The starting design was a helical minibinder of 83 residues that lay against bacterial chorismate mutase mainly through its third helix, with support from the first helix and the loop after it.

Target sequence: MKSPEDCSNMQEIRAAIDSIDEEVVQLLGKRFAYVKAAAKFKTSEKDVQAPERFRAMLQQRRQWAEAAGLSPDAIEKMYTDLVKHFIEEEMKHWQSR

Starting sequence: SEELIRAFNATESAVSRMFEPGGPNPISSLEGLVKGYQYLVDQLEELKANGEITEEEEDILAWNRLMKDATEDFVAMLKAAQQ

Co-folded model of the target and the binder:
Amino acid sequence: MKSPEDCSNMQEIRAAIDSIDEEVVQLLGKRFAYVKAAAKFKTSEKDVQAPERFRAMLQQRRQWAEAAGLSPDAIEKMYTDLVKHFIEEEMKHWQSR
Amino acid sequence: SEELIRAFNATESAVSRMFEPGGPNPISSLEGLVKGYQYLVDQLEELKANGEITEEEEDILAWNRLMKDATEDFVAMLKAAQQ
């Protein structure tokens, strides 16, 4: 895949972005598989640590975003939406029982 | 504050019971949870604005915002399916 500076036209740029986005989607799929596998370790009402873990996770992603030259706010929102999606999927699963 | 921590613990207990096998899951109960989340968010935002919020309360605030949004979306989906 050509570096951004070595691309000669928009077709080469789009091909590179498409290749990267395919890998991103595959990594998100892998991530989601681990999130689902975590279900067997979840316990009931005593998960009072979830707020601390959630906020710590977001703060770490903000740090990674800054190091990668990305907006910390934009990346935080993206991970918040991912976690929200999983919670909604978990709710649907319990509803269908 | 101790009162808000107790309210958070009560809300989490209600959520856990609601999603257990055989537990109730009616729309009105979920709307009640949304009101509980919103109450905690409103109280904790006020503490934050006044500079009185603790780290534990900051964690709870971020979590309740997420849970409110996810629960509202789930209620909207259930209502659309009932139409």

All structures and binding effects described here were predicted by computer, not measured in a laboratory.

Along helix 3, binder W63 rested on target A50, P51 and F54, binder L66 on target F54, V83, K84 and I87, and binder F74 on target M91, K92 and Q95. Salt bridges joined binder E55 and D59 to target R55, and binder D73 to target K84. From helix 1, binder F19 reached target M91 and W94. This design served as the first parent sequence.

The mutant D69->W was predicted to bind far worse. The aspartate on helix 3 had leaned on target K84, and with tryptophan there the complex could not be modelled reliably. The large indole may have been hard to accommodate.

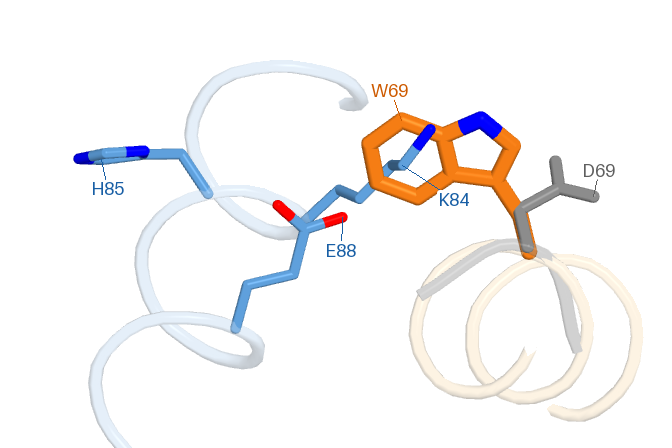
D69->W laid onto the parent's pose near target K84, H85 and E88, with the old side chain gray, the new one orange and target residues blue. Dashes in these pictures mark polar contacts in a single prediction; the text follows the consensus of the predictions, so the two can differ.

Combining F19->I, L66->N and F74->M also gave far worse predicted binding, with no dependable placement. All three original residues had made hydrophobic contacts. A polar asparagine facing target F54, V83 and I87 was plausibly costly, though its effect was not isolated.

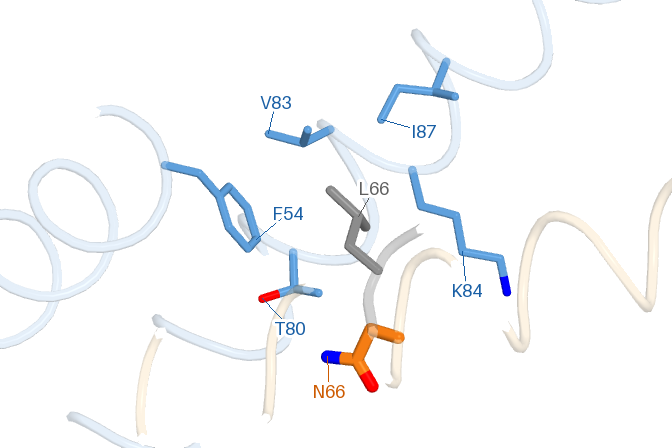
L66->N superimposed on the parent's pose among target F54, V83, K84 and I87.

With F19->L, M67->F and F74->A, the binder was predicted to bind far worse, and its position became uncertain. Both rings that had touched target M91 were gone, while a rigid ring replaced the flexible methionine against target I87. Lost packing or crowding could have been responsible.

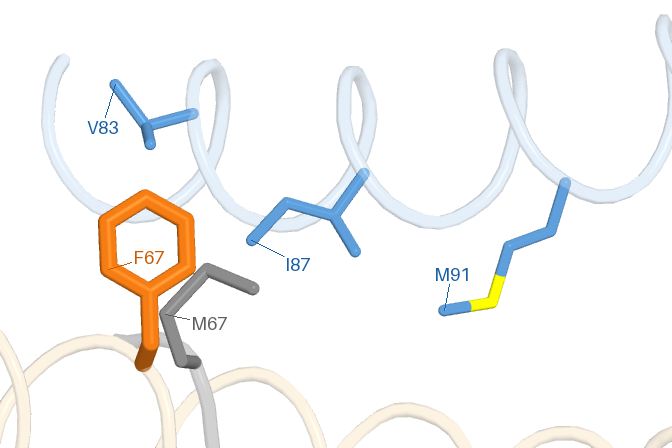
M67->F beside target V83, I87 and M91.

The helix 3 changes I60->V, M67->Y and F74->I made predicted binding far worse. The original side chains had met target P51, I87 and the M91 patch, respectively. No trustworthy complex emerged, suggesting that this face needed particular shapes as well as hydrophobicity.

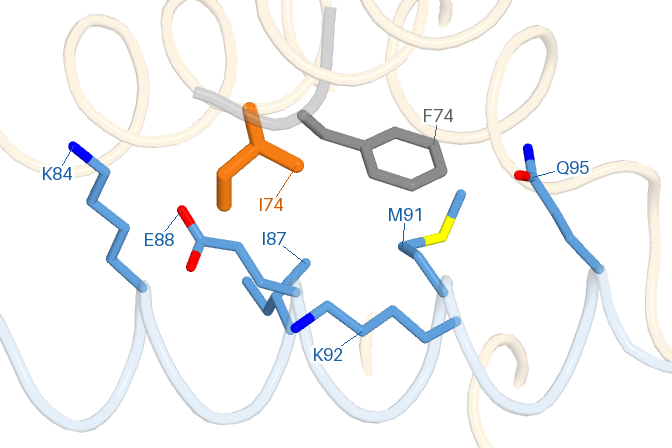
F74->I near target I87, M91, K92 and Q95.

F19->R alone was predicted to bind better. The arginine gave up target M91 but kept the contact with target W94 and the backbone hydrogen bond to target R97. It added a salt bridge to target E90, which probably outweighed lying against the positive target K42. Elsewhere, binder F8, N9 and V15 picked up target V48, K46 and W94, respectively. This mutant became the parent sequence.

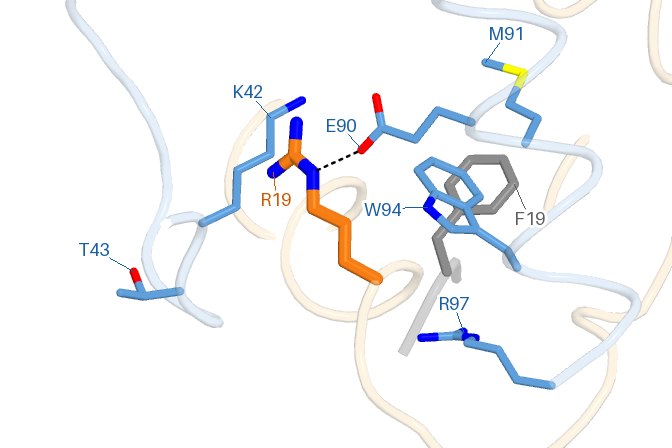
F19->R with target K42, E90, M91, W94 and R97.

A mutant carrying F8->W, M18->Y and E20->L was predicted to bind worse. The new side chains kept their target partners: V48 and P51, W94, and S44, respectively. However, binder positions 18 and 20 lost their backbone hydrogen bonds to target R97, perhaps loosening the end of helix 1.

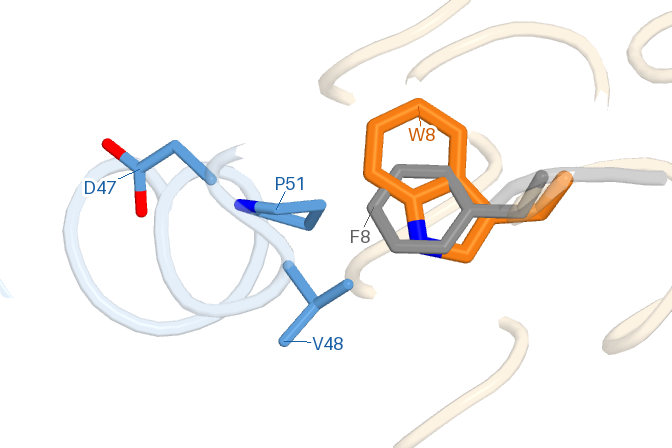
F8->W next to target D47, V48 and P51.

R17->G left predicted binding about the same and was not kept. Arginine and glycine alike only grazed target S44, so this helix 1 side chain seemed to contribute little.

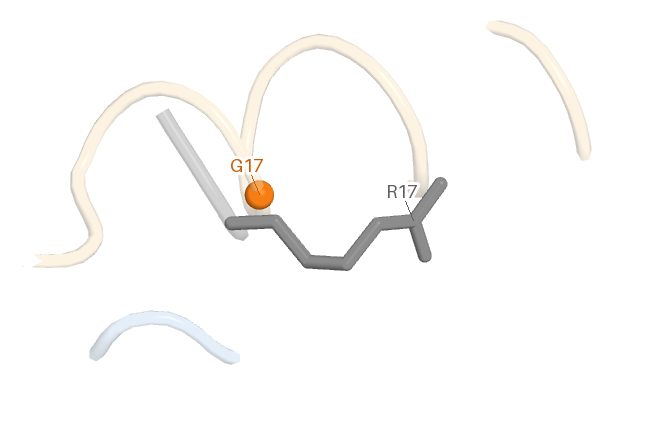
R17->G, with no target residue near enough to draw.

Together, S16->Q, P24->N and W63->M were predicted to make binding far worse, and no clear binding mode remained. Binder S16 had hydrogen bonded to the backbone of target E45 and K46, the loop proline had touched target Q95, and binder W63 had covered target A50, P51 and F54. Disturbing any of these sites could have mattered.

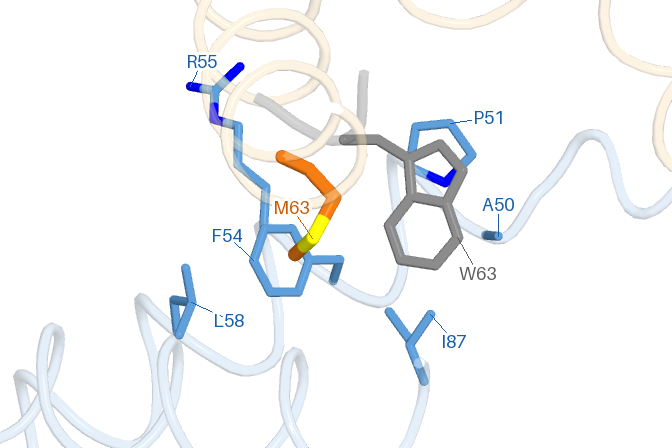
W63->M placed on the parent's pose by target A50, P51 and F54.

The pair S16->D and R19->I was predicted to bind worse. Aspartate lost the serine's hydrogen bonds to the target backbone and brought negative charge near target E45. Isoleucine still touched target W94 but could not pair with target E90. Both changes thus removed polar anchors from helix 1.

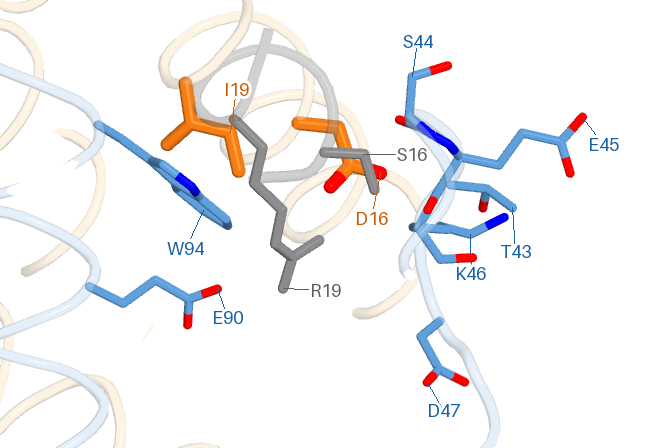
R19->I and S16->D with target S44, E45, K46, E90 and W94.

Predicted binding improved with G23->E and L30->F, and both entered the parent sequence. On helix 2, the leucine had made no lasting contact, whereas phenylalanine reached target M91, W94 and Q95. The loop glutamate did not settle against the target, so the ring was the likelier contributor, although neither change was tested alone.

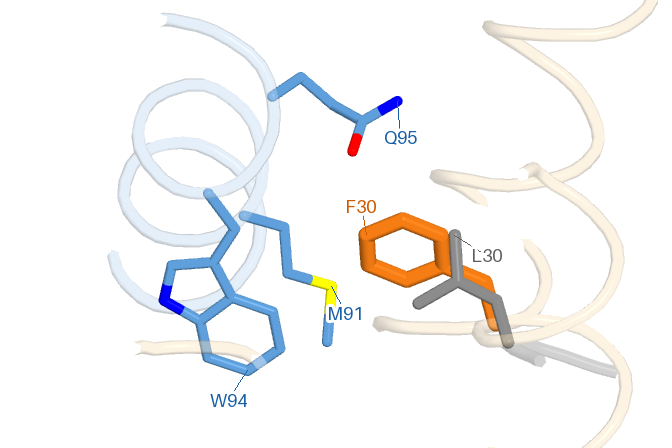
L30->F against target M91, W94 and Q95.

D69->F was predicted to bind about as well as the parent sequence and was not retained. The ring lay on target K84 as the aspartate had. Tryptophan's earlier penalty therefore probably reflected its particular size or shape, rather than the loss of charge.

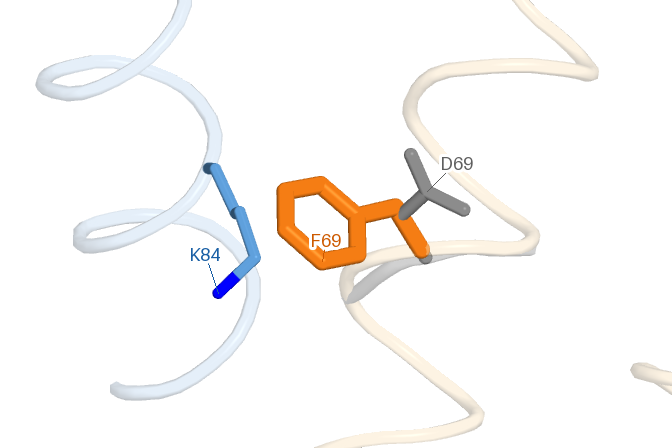
D69->F beside target K84.

For N25->H with A70->M, predicted binding was far worse and the docking unreliable. The loop asparagine had made a backbone hydrogen bond to target Q95, and the alanine had sat against target I87. Methionine may have been too long for that close approach of helices, though the histidine could have shared the blame.

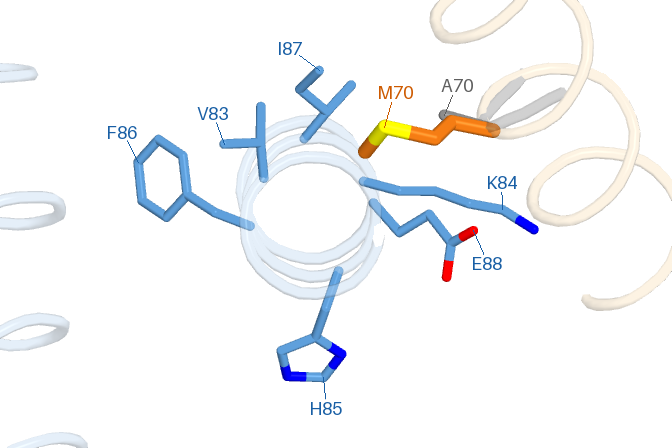
A70->M overlaid on the parent's pose near target K84, I87 and E88.

The mutant with E20->S, F30->Y and M77->Q was predicted to bind better. Tyrosine preserved the ring's packing and added a hydrogen bond to target Q95. Serine traded contact with target S44 for a backbone hydrogen bond to target R97, and glutamine left target K92 to hydrogen bond with target E88. Binder R19 also gained a hydrogen bond to the backbone of target T43. Any of these might have helped, and all three changes joined the parent sequence.

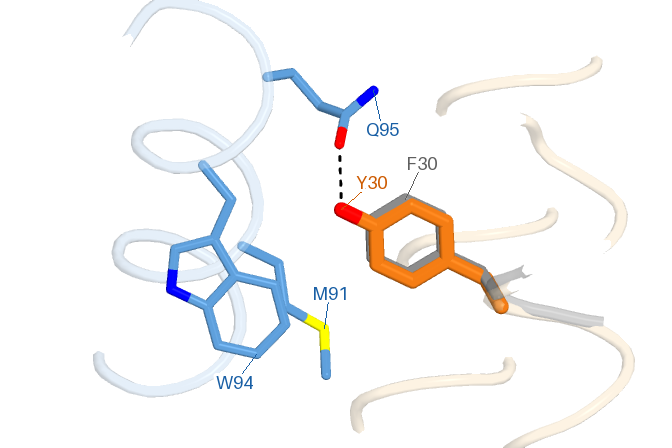
F30->Y with target M91, W94 and Q95.

N9->Y, S13->D and R19->W, all on helix 1, worsened predicted binding. Binder position 9 shifted from target K46 to V48, while position 13 stayed peripheral. Tryptophan lay against target E90, M91 and W94 but lacked the arginine's salt bridge and hydrogen bonds, which packing apparently did not replace.

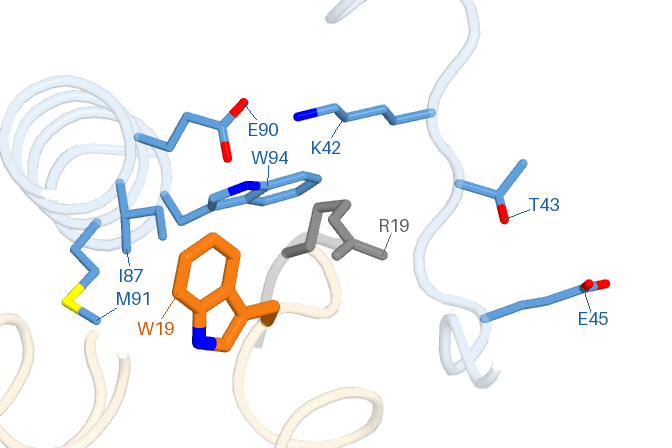
R19->W among target K42, T43, E90, M91 and W94.

With F8->Y and F74->L, the prediction was for far worse binding. Tyrosine only brushed target V48 and P51, where phenylalanine had been well seated, perhaps because its hydroxyl suited that nonpolar spot poorly. Leucine kept target M91 and K92 but fell short of target Q95, so packing thinned at both sites.

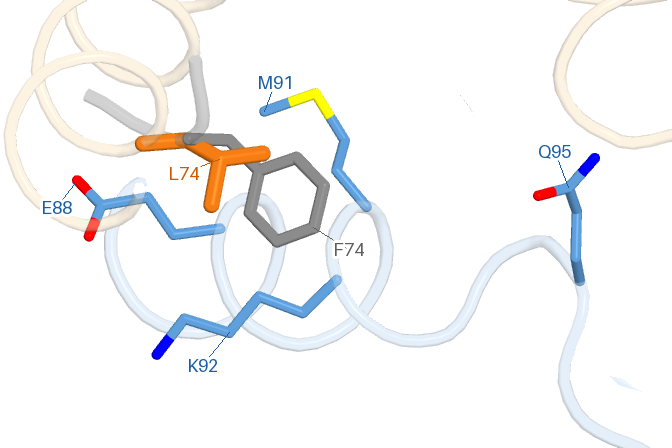
F74->L near target E88, M91, K92 and Q95.

R19->L plus D73->H was predicted to bind worse. Leucine retained only the contact with target W94. Histidine replaced a likely repulsion from target E88 with a hydrogen bond but surrendered the salt bridge to target K84. The lost ion pairs at both positions offered a plausible explanation.

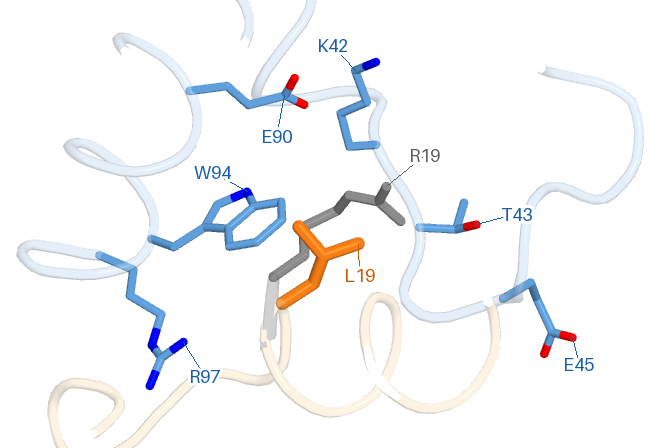
R19->L with target K42, T43, E90, W94 and R97.

Introducing F8->L, Y30->E and W63->A made predicted binding far worse and left no credible arrangement of the complex. Each helix lost an aromatic contact, presumably uncovering both the target patch around P51 and the one around M91 and W94.

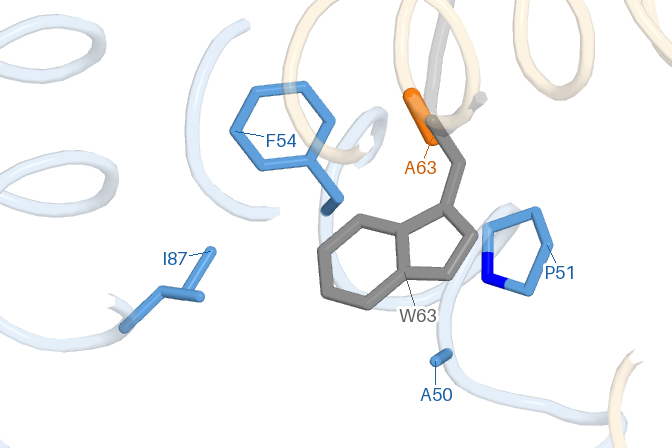
W63->A set onto the parent's pose beside target A50, P51, F54 and I87.

P21->S, N25->Q and D69->E made little difference to predicted binding and were not carried forward. Serine, like proline, scarcely met target R97. Glutamine kept the backbone hydrogen bond to target Q95 without the asparagine's side-chain bond, and glutamate drew back from target K84. These positions appeared fairly tolerant.

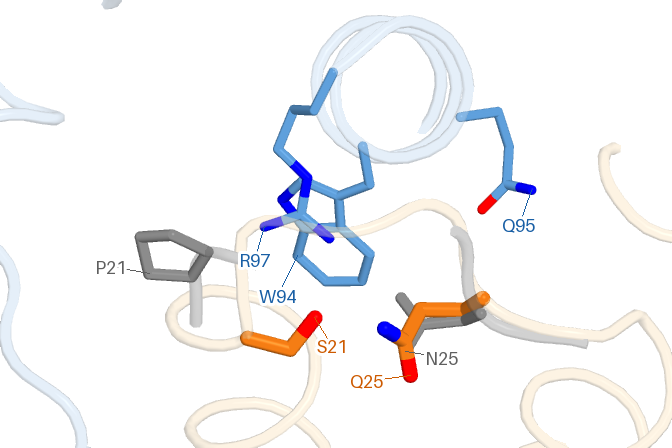
N25->Q and P21->S near target W94, Q95 and R97.

The loop mutant S20->D, E23->R and N25->M was predicted to bind worse. Aspartate touched target S44 but lost the backbone hydrogen bond to target R97, and arginine, like the glutamate before it, found no stable partner. Methionine kept only the backbone bond to target Q95. Glutamine had done the same without an overall penalty, so that loss alone did not explain the result.

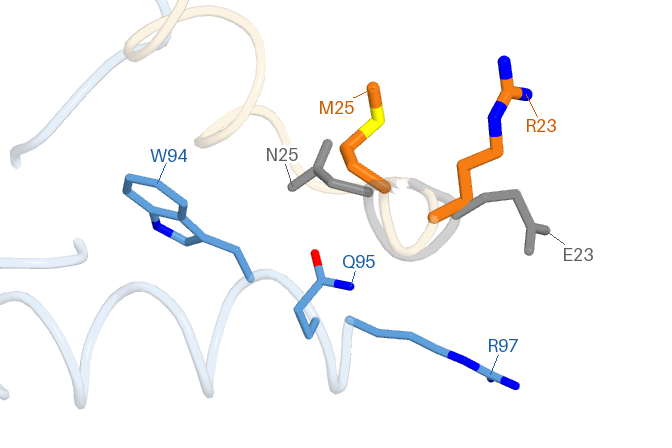
N25->M and E23->R near target W94, Q95 and R97.

The best design overall carried F19->R, E20->S, G23->E, L30->Y and M77->Q. It was predicted to bind far better than the start, with a confidently modelled interface.

Final sequence: SEELIRAFNATESAVSRMRSPGEPNPISSYEGLVKGYQYLVDQLEELKANGEITEEEEDILAWNRLMKDATEDFVAQLKAAQQ

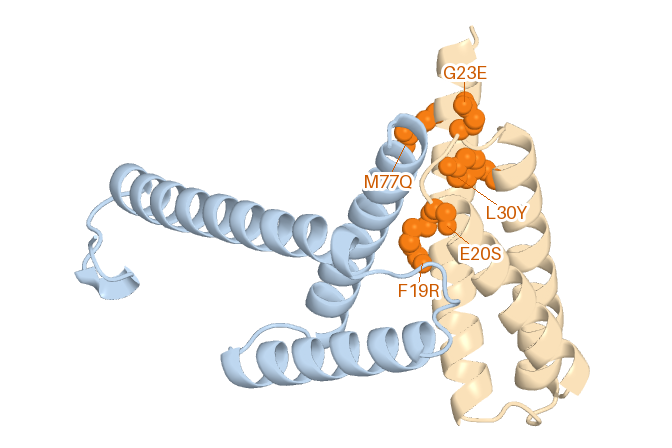
The whole final complex, with the target pale blue, the binder pale orange and side chains that differ from the start as orange spheres.

Against this target, the predictions favored well-fitted hydrophobic packing bordered by polar contacts. Binder F8 and W63 covered the patch around target P51, binder L66, M67 and a small A70 fitted against target I87, and binder F74 and an aromatic at position 30 covered target M91 and Q95. Tyrosine at binder position 30 offered a hydrogen bond as well. Most of these preferences were inferred from combined changes. The clearest single gain was arginine at binder position 19, which could both lie on target W94 and pair with target E90. Serines at binder positions 16 and 20 and glutamine at 77 supplied further hydrogen bonds, while binder D59 and D73 matched target R55 and K84.

The predictions disfavored mutants that put a hydrophobic residue at binder position 19, replaced the rings at 8, 63 or 74, made 66 polar, enlarged 16 or 70, or placed tryptophan at 69.